# Shaping a nanobody against a putative transcriptional regulator

The binder, a 115-residue nanobody, covers a helical surface of a putative transcriptional regulator from Enterobacteriaceae, where aromatic and aliphatic side chains lie beside acidic ones.

Target sequence: MYLDTSNVQSLKEKLLLCAVNEFAEYGYEGARVDNIVKAAGCSKQTVYHHFGNKENLFIEVLEYTWNDIRQKEKALDFSDLPPQKAIEKIIDFTWDYYIANPWFLKIVHSENQSKGVHYAKSQVS

Starting binder: QLQLVESGGGLVQAGGSMRLSCAASRNVPLFFAGWHRQAPGKQRELVAKILLGRTSYADSVKGRFTISRDNTKNTVYLQMNSLKVEDTAVYYCAAIIFSEGETYWGQGTQVTVSS

Here is the predicted structure of the unmutated complex.
């Protein structure tokens, strides 16, 4: 389990985090909605009500994934940095982020293996 | 499956030196690697990292510890000099292998610094 889901109040958010864990562990093709609903303590009908289908759920996972790193990257201060130092700061941030969030790299790697088809359907900029 | 195998830990007196090694179980370069440590009752903390050719260190170890890499042995080292009792911890090697989408951790090696 990559993300702790025990403190989440919204069932939709809990389902999304359980989905992140399942997709990070098994990739898009290997992930099972049955495992997601078991982890969240609800039914498949609840998942389909909130997300429609497995593909839409994964698109929501991708949006969550990129928004998480983007929000944390926006907190970085690049003021008065020459381009080389800015690049070094981004590399350091990326290491720190990936070490703290191993689920991120697994999700991104899974979508790269799908040649970006799910990302192209997402609203992430 | 990649395993990171740490070695070199043990007991050392304060002011002494010790070198930790972290070897990849197969022939893969460790371009993105680092050392973390966890003292009893404390959270795991970054000690040093080597990202491609650039190194960086936690403030508590700057000037005393040196991280390095030997690409021919697929091994990352942590040279620890002027050791203090507060350096006592389990030391963990970590690496990111971007082509695999994986983050790897070693099993940890105990370093105990006695006064």
């Amino acid at each position: 389990m990559y993300l702790d889901t025990s403190n989440v109040q919204s069932l939709k958010e809990k389902l999304l985090l359980c989905a992140v864990n399942e997709f990070a562990e098994y990739g898009y093709e290997g992930a099972r909605v049955d495992n997601i609903v078991k982890a969240a303590g609800c039914s498949k009908q609840t998942v389909y009500h909130h997300f429609g289908n497995k593909e839409n759920l994964f698109i929501e996972v991708l949006e969550y994934t990129w928004n998480d790193i983007r929000q944390k990257e926006k907190a970085l201060d690049f003021s008065d940095l020459p381009p080389q130092k800015a690049i070094e700061k981004i590399i350091d941030f990326t290491w720190d982020y990936y070490i703290a969030n191993p689920w991120f790299l697994k999700i991104v790697h899974s979508e790269n293996q799908s040649k970006g088809v799910h990302y192209a359907k997402s609203q992430v900029s | 499956q990649l395993q990171l195998v740490e070695s070199g830990g043990g007991l050392v007196q304060a002011g002494g030196s010790m070198r930790l090694s972290c070897a990849a179980s197969r022939n893969v370069p460790l371009f993105f690697a680092g050392w973390h440590r966890q003292a009893p009752g404390k959270q795991r903390e970054l000690v040093a990292k080597i990202l491609l050719g650039r190194t960086s260190y936690a403030d508590s170890v700057k000037g005393r510890f040196t991280i390095s890499r030997d690409n021919t042995k697929n091994t990352v080292y942590l040279q620890m000099n002027s050791l203090k009792v507060e350096d006592t911890a389990v030391y963990y090697c970590a690496a990111i292998i971007f082509s695999e989408g994986e983050t790897y951790w070693g099993q940890g090696t105990q370093v105990t610094v006695s006064s």

Numbering runs sequentially along each chain, without an antibody scheme, and residues are the binder's unless marked as the target's. Initially, F32, K49, L51 and I96 surround target W95, while K49 also forms salt bridges with target D92 and D96.

All structures and outcomes are computed, and none is confirmed by experiment. Each mutant is built on and compared with the incumbent, the best design so far.

## 1. Mutant E100R/T103I

Problem: Were the binder to carry E100R/T103I, how would it fare against the starting design?

Solution: Likely better, so it becomes the incumbent. In CDR3, R100 gains a backbone hydrogen bond to target H109. Where threonine only grazed the surface, I103 lies against target Y98, I99, P102 and L105, though I96 loses target I99. The larger nonpolar side chain plausibly suits this patch, but either substitution could be responsible.

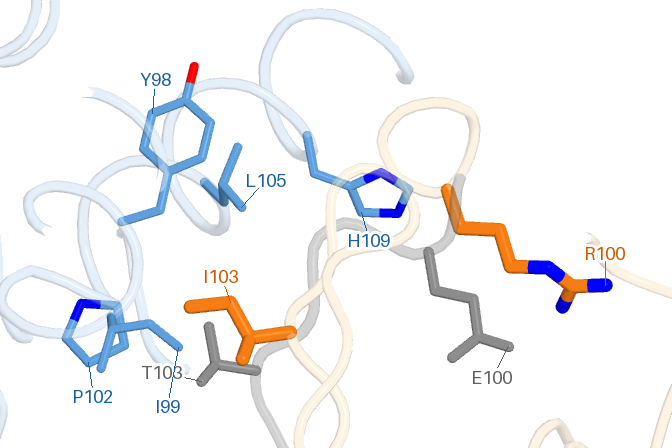
T103I and E100R near target Y98, I99, P102, L105 and H109, with old side chains gray, new ones orange and target residues blue. These views use one predicted model apiece and draw its polar contacts as dashes; a bond that most other predictions lack is treated as absent in the text.

## 2. Mutant R54S/A94V

Problem: Which bin fits R54S/A94V: stronger binder, weaker binder or no change?

Solution: A predicted stronger binder, and both substitutions are kept. In CDR2, S54 gives up arginine's salt bridge to target D92 and its contacts with target E88. In CDR3, the bulkier V94 reaches target W95. Added nonpolar packing may outweigh the lost polar bonds.

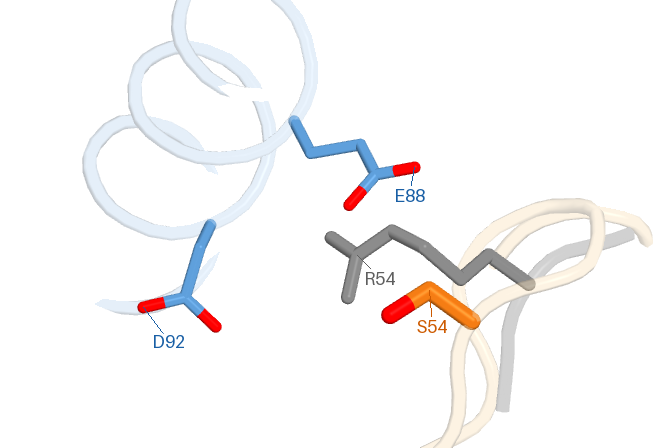
R54S beside target E88 and D92.

## 3. Mutant K49V/I96G

Problem: Does K49V/I96G improve recognition of the target?

Solution: No, predicted recognition worsens greatly. The binder docks differently, with V49 on target P83 and I87 and G96 lacking stable contact. Valine cannot form lysine's salt bridges, and glycine cannot replace isoleucine against target W95, Y98 and I99, so two likely anchors vanish together.

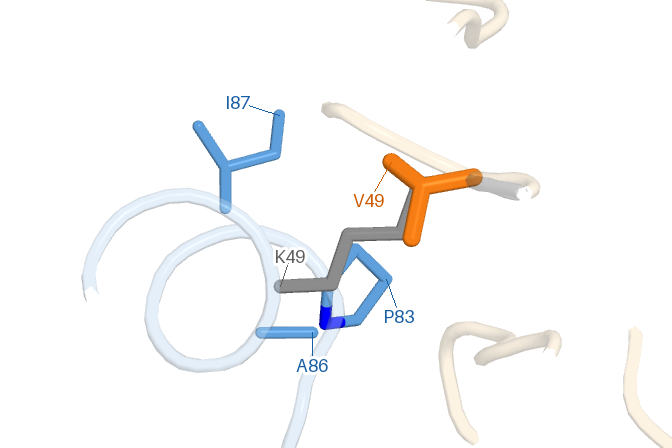
K49V near target P83, A86 and I87, with the old binder overlaid on the new pose.

## 4. Mutant F32R/A33V/S56L/I103L

Problem: How would a binder carrying F32R/A33V/S56L/I103L fare?

Solution: Likely far worse than the incumbent. No reliable binding arrangement emerges. F32 in CDR1 had rested on target I91 and W95, and I103 on target Y98 and L105, while A33 and S56 made little or no contact. Arginine's charge may suit that nonpolar spot poorly, but four substitutions obscure the cause.

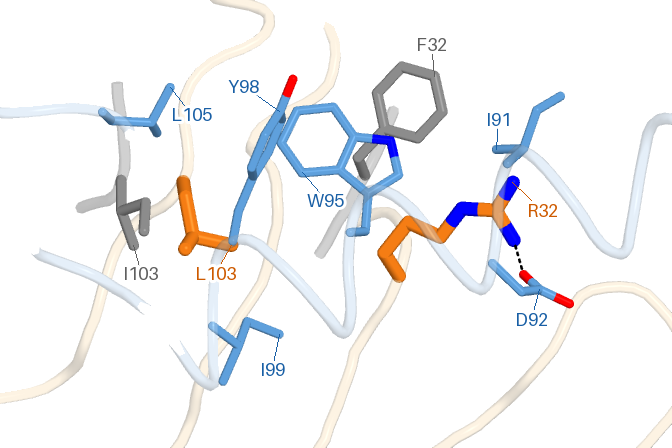
F32R and I103L with target I91, W95, Y98 and L105.

## 5. Mutant F31P/A33T/G53S/G101N

Problem: Is F31P/A33T/G53S/G101N stronger, weaker or unchanged as a binder?

Solution: Stronger by prediction, and all four substitutions carry forward. Unlike glycine, N101 in CDR3 hydrogen-bonds to target Y98, touches target V108 and makes a backbone hydrogen bond to target H109. Framework H36 also meets target I99. P31, T33 and S53 contribute little or no contact, making N101 a plausible but unisolated cause.

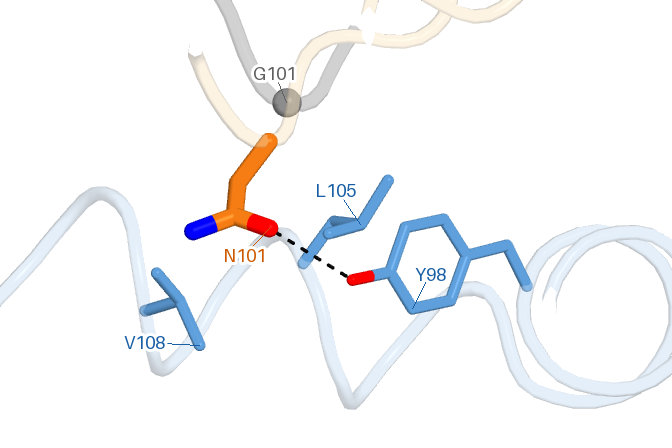
G101N among target Y98, L105 and V108.

## 6. Mutant G34S/F98W

Problem: Does G34S/F98W confer better recognition?

Solution: No, modelled recognition falls sharply. S34 in CDR1 gains a hydrogen bond to target W95. However, W98 in CDR3 loses phenylalanine's hold on target T94, W95 and Y98, and N101 loses its bond to target Y98. Tryptophan may be too large for this site.

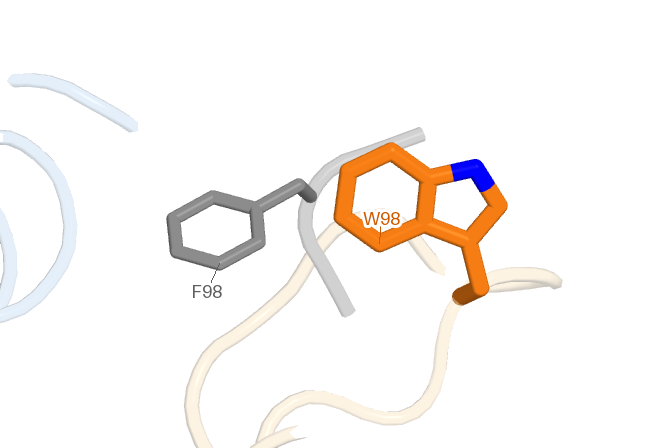
F98W, with the old binder overlaid on the new pose and no target residue near enough to draw.

## 7. Mutant V94I/F98N

Problem: Were the binder to carry V94I/F98N, how would it compare?

Solution: Likely much worse. I94 retains target W95 but loses target I99, and N98 only brushes target Y98. A small polar amide seems a poor replacement for a phenyl ring among the target's aromatics.

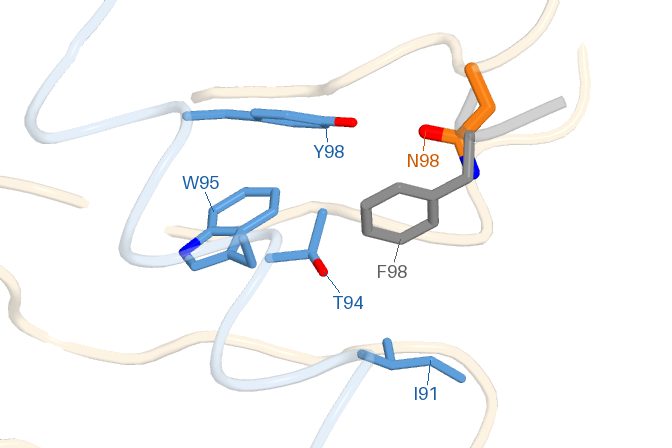
F98N facing target I91, T94, W95 and Y98.

## 8. Mutant G34V/K49R/L51I/L52F

Problem: Does G34V/K49R/L51I/L52F sort as stronger, weaker or unchanged?

Solution: Predicted to be far weaker. The binder cannot be placed with confidence. G34, K49 and L51 had all bordered target W95, with L52 skimming target I91, so extra bulk and altered branching may crowd this region.

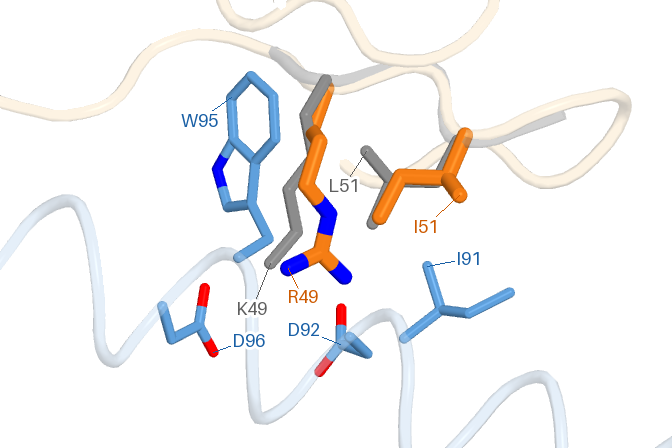
K49R and L51I, overlaid on the earlier pose, near target I91, D92, W95 and D96.

## 9. Mutant T33P/I96A

Problem: Is the target better recognized with T33P/I96A?

Solution: No, recognition is expected to worsen. P33 stays peripheral, while the shorter A96 keeps target W95 but no longer reaches target Y98. L51 also slips off target W95, suggesting looser central packing despite new CDR2 contacts with target I87 and E88.

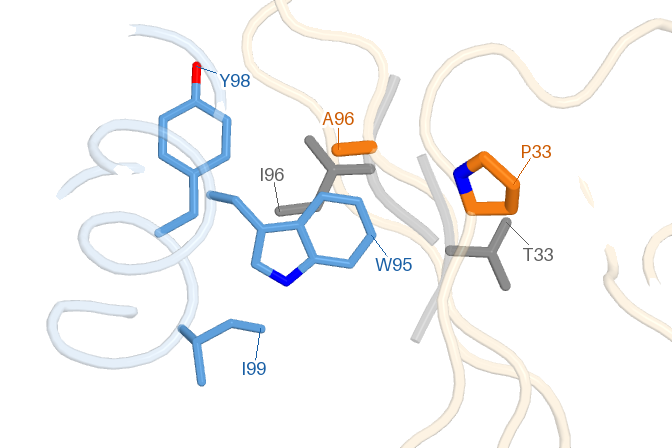
I96A and T33P near target W95, Y98 and I99.

## 10. Mutant K49I/L52H

Problem: How would K49I/L52H fare relative to the incumbent?

Solution: Likely far worse. The binder relocates, putting I49 on target F78 and P83, and H52 on target R70, E73 and K74. As in mutant 3, a nonpolar residue at 49 accompanies a different pose, suggesting that lysine's salt bridges help position the binder.

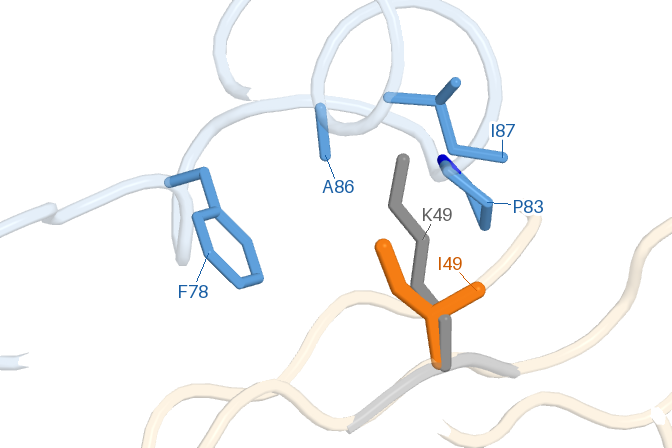
K49I near target F78, P83, A86 and I87, with the old binder overlaid on the new pose.

## 11. Mutant V94A/N101G

Problem: Which bin fits V94A/N101G: stronger, weaker or no change?

Solution: A predicted weaker binder. A94 no longer reaches target W95, and G101 keeps the backbone bond to target H109 but loses target Y98 and V108. This double reversion supports the value of V94, N101 or both.

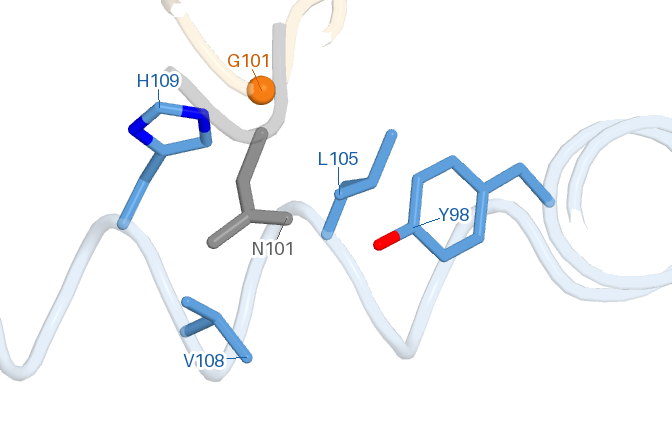
N101G beside target Y98, L105, V108 and H109.

## 12. Mutant G34A/R100Y

Problem: Does G34A/R100Y improve recognition?

Solution: No, computed recognition declines. Y100, like the arginine, scarcely meets target H109. A34 now rests on target W95, while F98 loses that contact and N101 loses its bond to target Y98. Even a methyl group at 34 may unsettle CDR3.

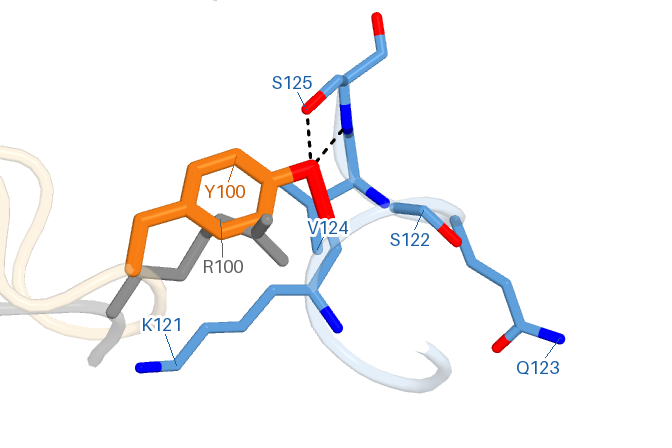
R100Y near target K121 to S125, with the old binder overlaid on the new pose.

## 13. Mutant T33D/S56I/F98M/N101H

Problem: Were the binder to carry T33D/S56I/F98M/N101H, how would it fare?

Solution: Likely worse. D33 and I56 remain marginal, and H101 preserves asparagine's bonds while adding target W66. M98 trades target Y98 for target I91, and L51 leaves target W95. Reduced packing against these two aromatics may explain the decline.

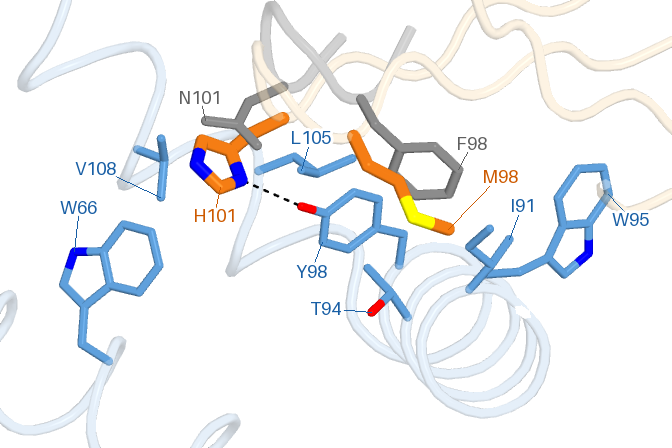
N101H and F98M with target W66, I91, W95, Y98 and V108.

## 14. Mutant G34S/I103V

Problem: Is G34S/I103V stronger, weaker or unchanged?

Solution: Much weaker, by prediction. S34 again hydrogen-bonds to target W95, but F98 loses target T94 and W95, and the shorter V103 only skims target L105. The new bond apparently cannot compensate for the lost packing.

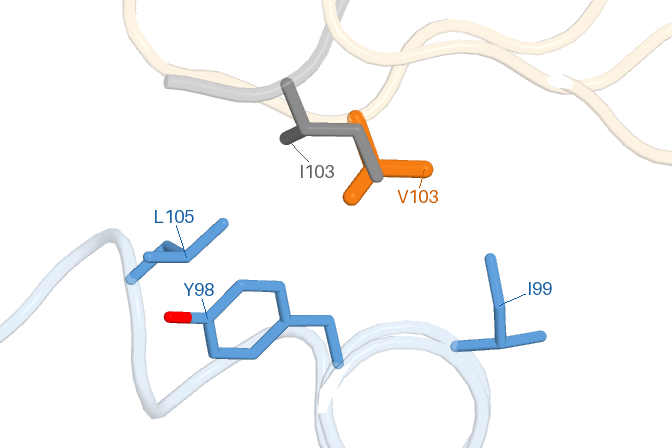
I103V near target Y98, I99 and L105.

## 15. Mutant G34W/L51F

Problem: Does G34W/L51F confer improved recognition?

Solution: No, predicted recognition is far poorer. No dependable pose appears. G34 had sat beside target W95, and L51 against target I91, D92 and W95, where there is probably no room for two more aromatic side chains.

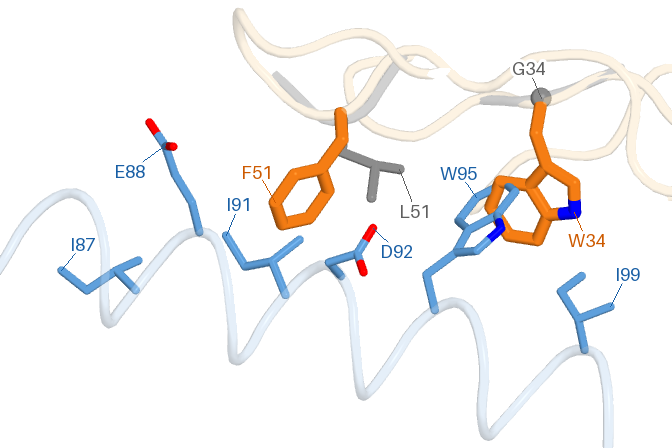
L51F and G34W, overlaid on the earlier pose, near target I91, D92, W95 and I99.

## 16. Mutant F32N/T33A

Problem: How would F32N/T33A compare with the incumbent?

Solution: Likely on par, so the incumbent stays. A33 remains peripheral. N32 keeps target W95 but loses target I91, which L52 and F98 now cover. That compensation may make the ring at 32 dispensable.

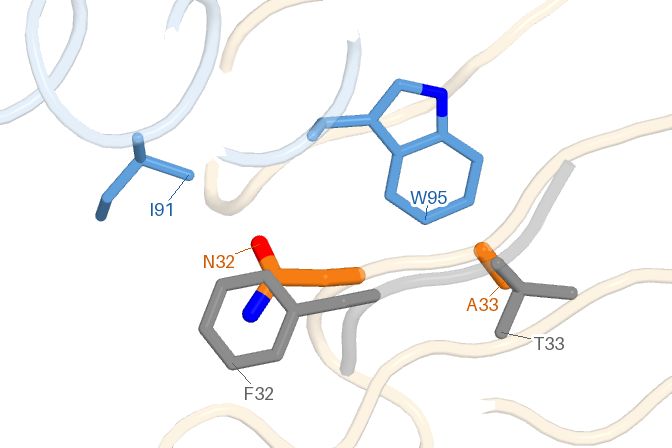
F32N and T33A beside target I91 and W95.

## 17. Mutant G34M/L51Y

Problem: Where does G34M/L51Y belong: stronger, weaker or no change?

Solution: An expected far weaker binder. Its placement is too uncertain to assign contacts. As in mutant 15, enlarging both G34 and L51 probably overfills the space around target W95.

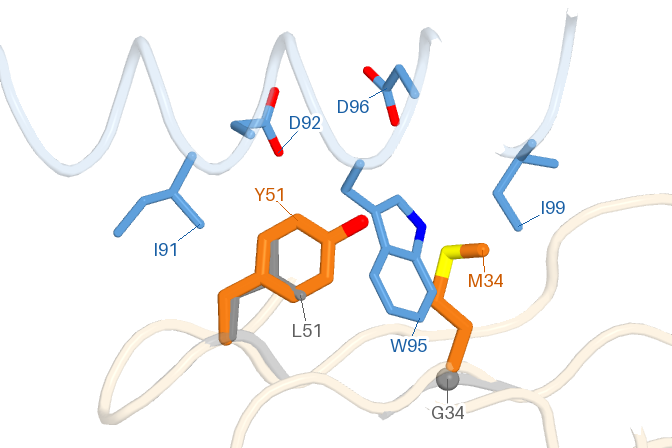
L51Y and G34M, overlaid on the earlier pose, near target I91, D92, W95, D96 and I99.

## 18. Mutant F32V/T33I/K49R/N101H

Problem: Does recognition improve with F32V/T33I/K49R/N101H?

Solution: No, it is predicted to worsen greatly. Yet V32 still meets target I91 and W95, I33 stays marginal, and R49 retains both salt bridges. H101 gains target W66 and loses the backbone bond to target H109. These modest contact changes do not explain so large a drop.

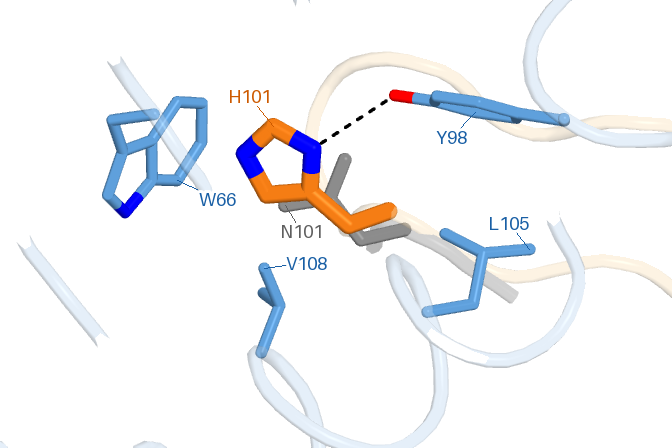
N101H among target W66, Y98, L105 and V108.

## 19. Mutant F32L/I96L

Problem: Were the binder to carry F32L/I96L, how would it fare?

Solution: Likely far worse. Both leucines keep their predecessors' partners, but F98 loses target W95 and Y98, and H36 loses target I99. Altered side-chain shape may displace neighbours even when nonpolar character is conserved.

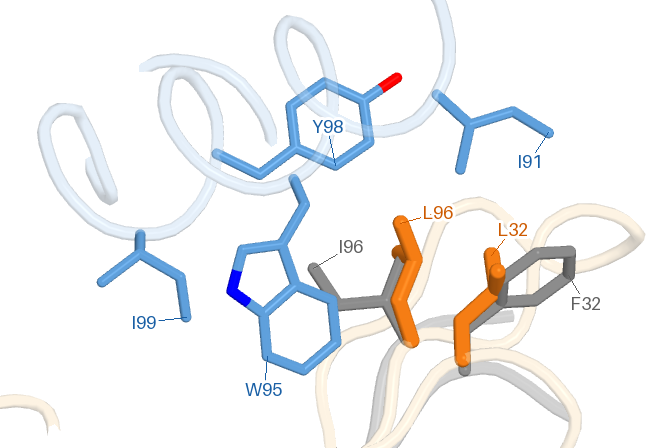
I96L and F32L with target I91, W95, Y98 and I99.

## What this target wants from a binder

The best design is mutant 5, predicted to bind far better than the start. It accumulates F31P/A33T/G53S/R54S/A94V/E100R/G101N/T103I.

Final binder: QLQLVESGGGLVQAGGSMRLSCAASRNVPLPFTGWHRQAPGKQRELVAKILLSSTSYADSVKGRFTISRDNTKNTVYLQMNSLKVEDTAVYYCVAIIFSRNEIYWGQGTQVTVSS

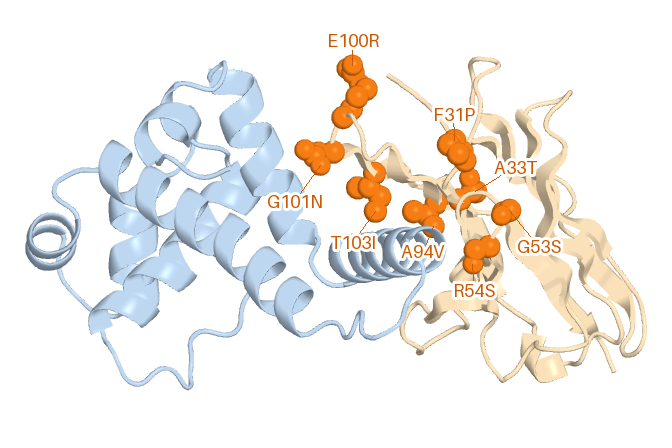
The final complex, with the target pale blue, the binder pale orange and side chains that differ from the start as orange spheres.

The predictions favor a closely fitted nonpolar surface around target W95, formed by L51, V94, I96 and F98, with the last two also covering target Y98. F32 joins them, although asparagine is tolerated there alongside T33A. Framework H36 and W105 cover target I99, and I103 covers target L105.

On either side, they favor polar anchors: lysine at 49 for target D92 and D96, and asparagine at 101 for hydrogen bonds to target Y98 and H109.

They disfavor nonpolar residues at 49, aromatic ones at 51, and the tested replacements for I96 and F98. Every mutant that enlarges G34 also fares worse. Because substitutions always come in groups, these preferences are inferences, but together they suggest preserving the fit around target W95 before adding contacts.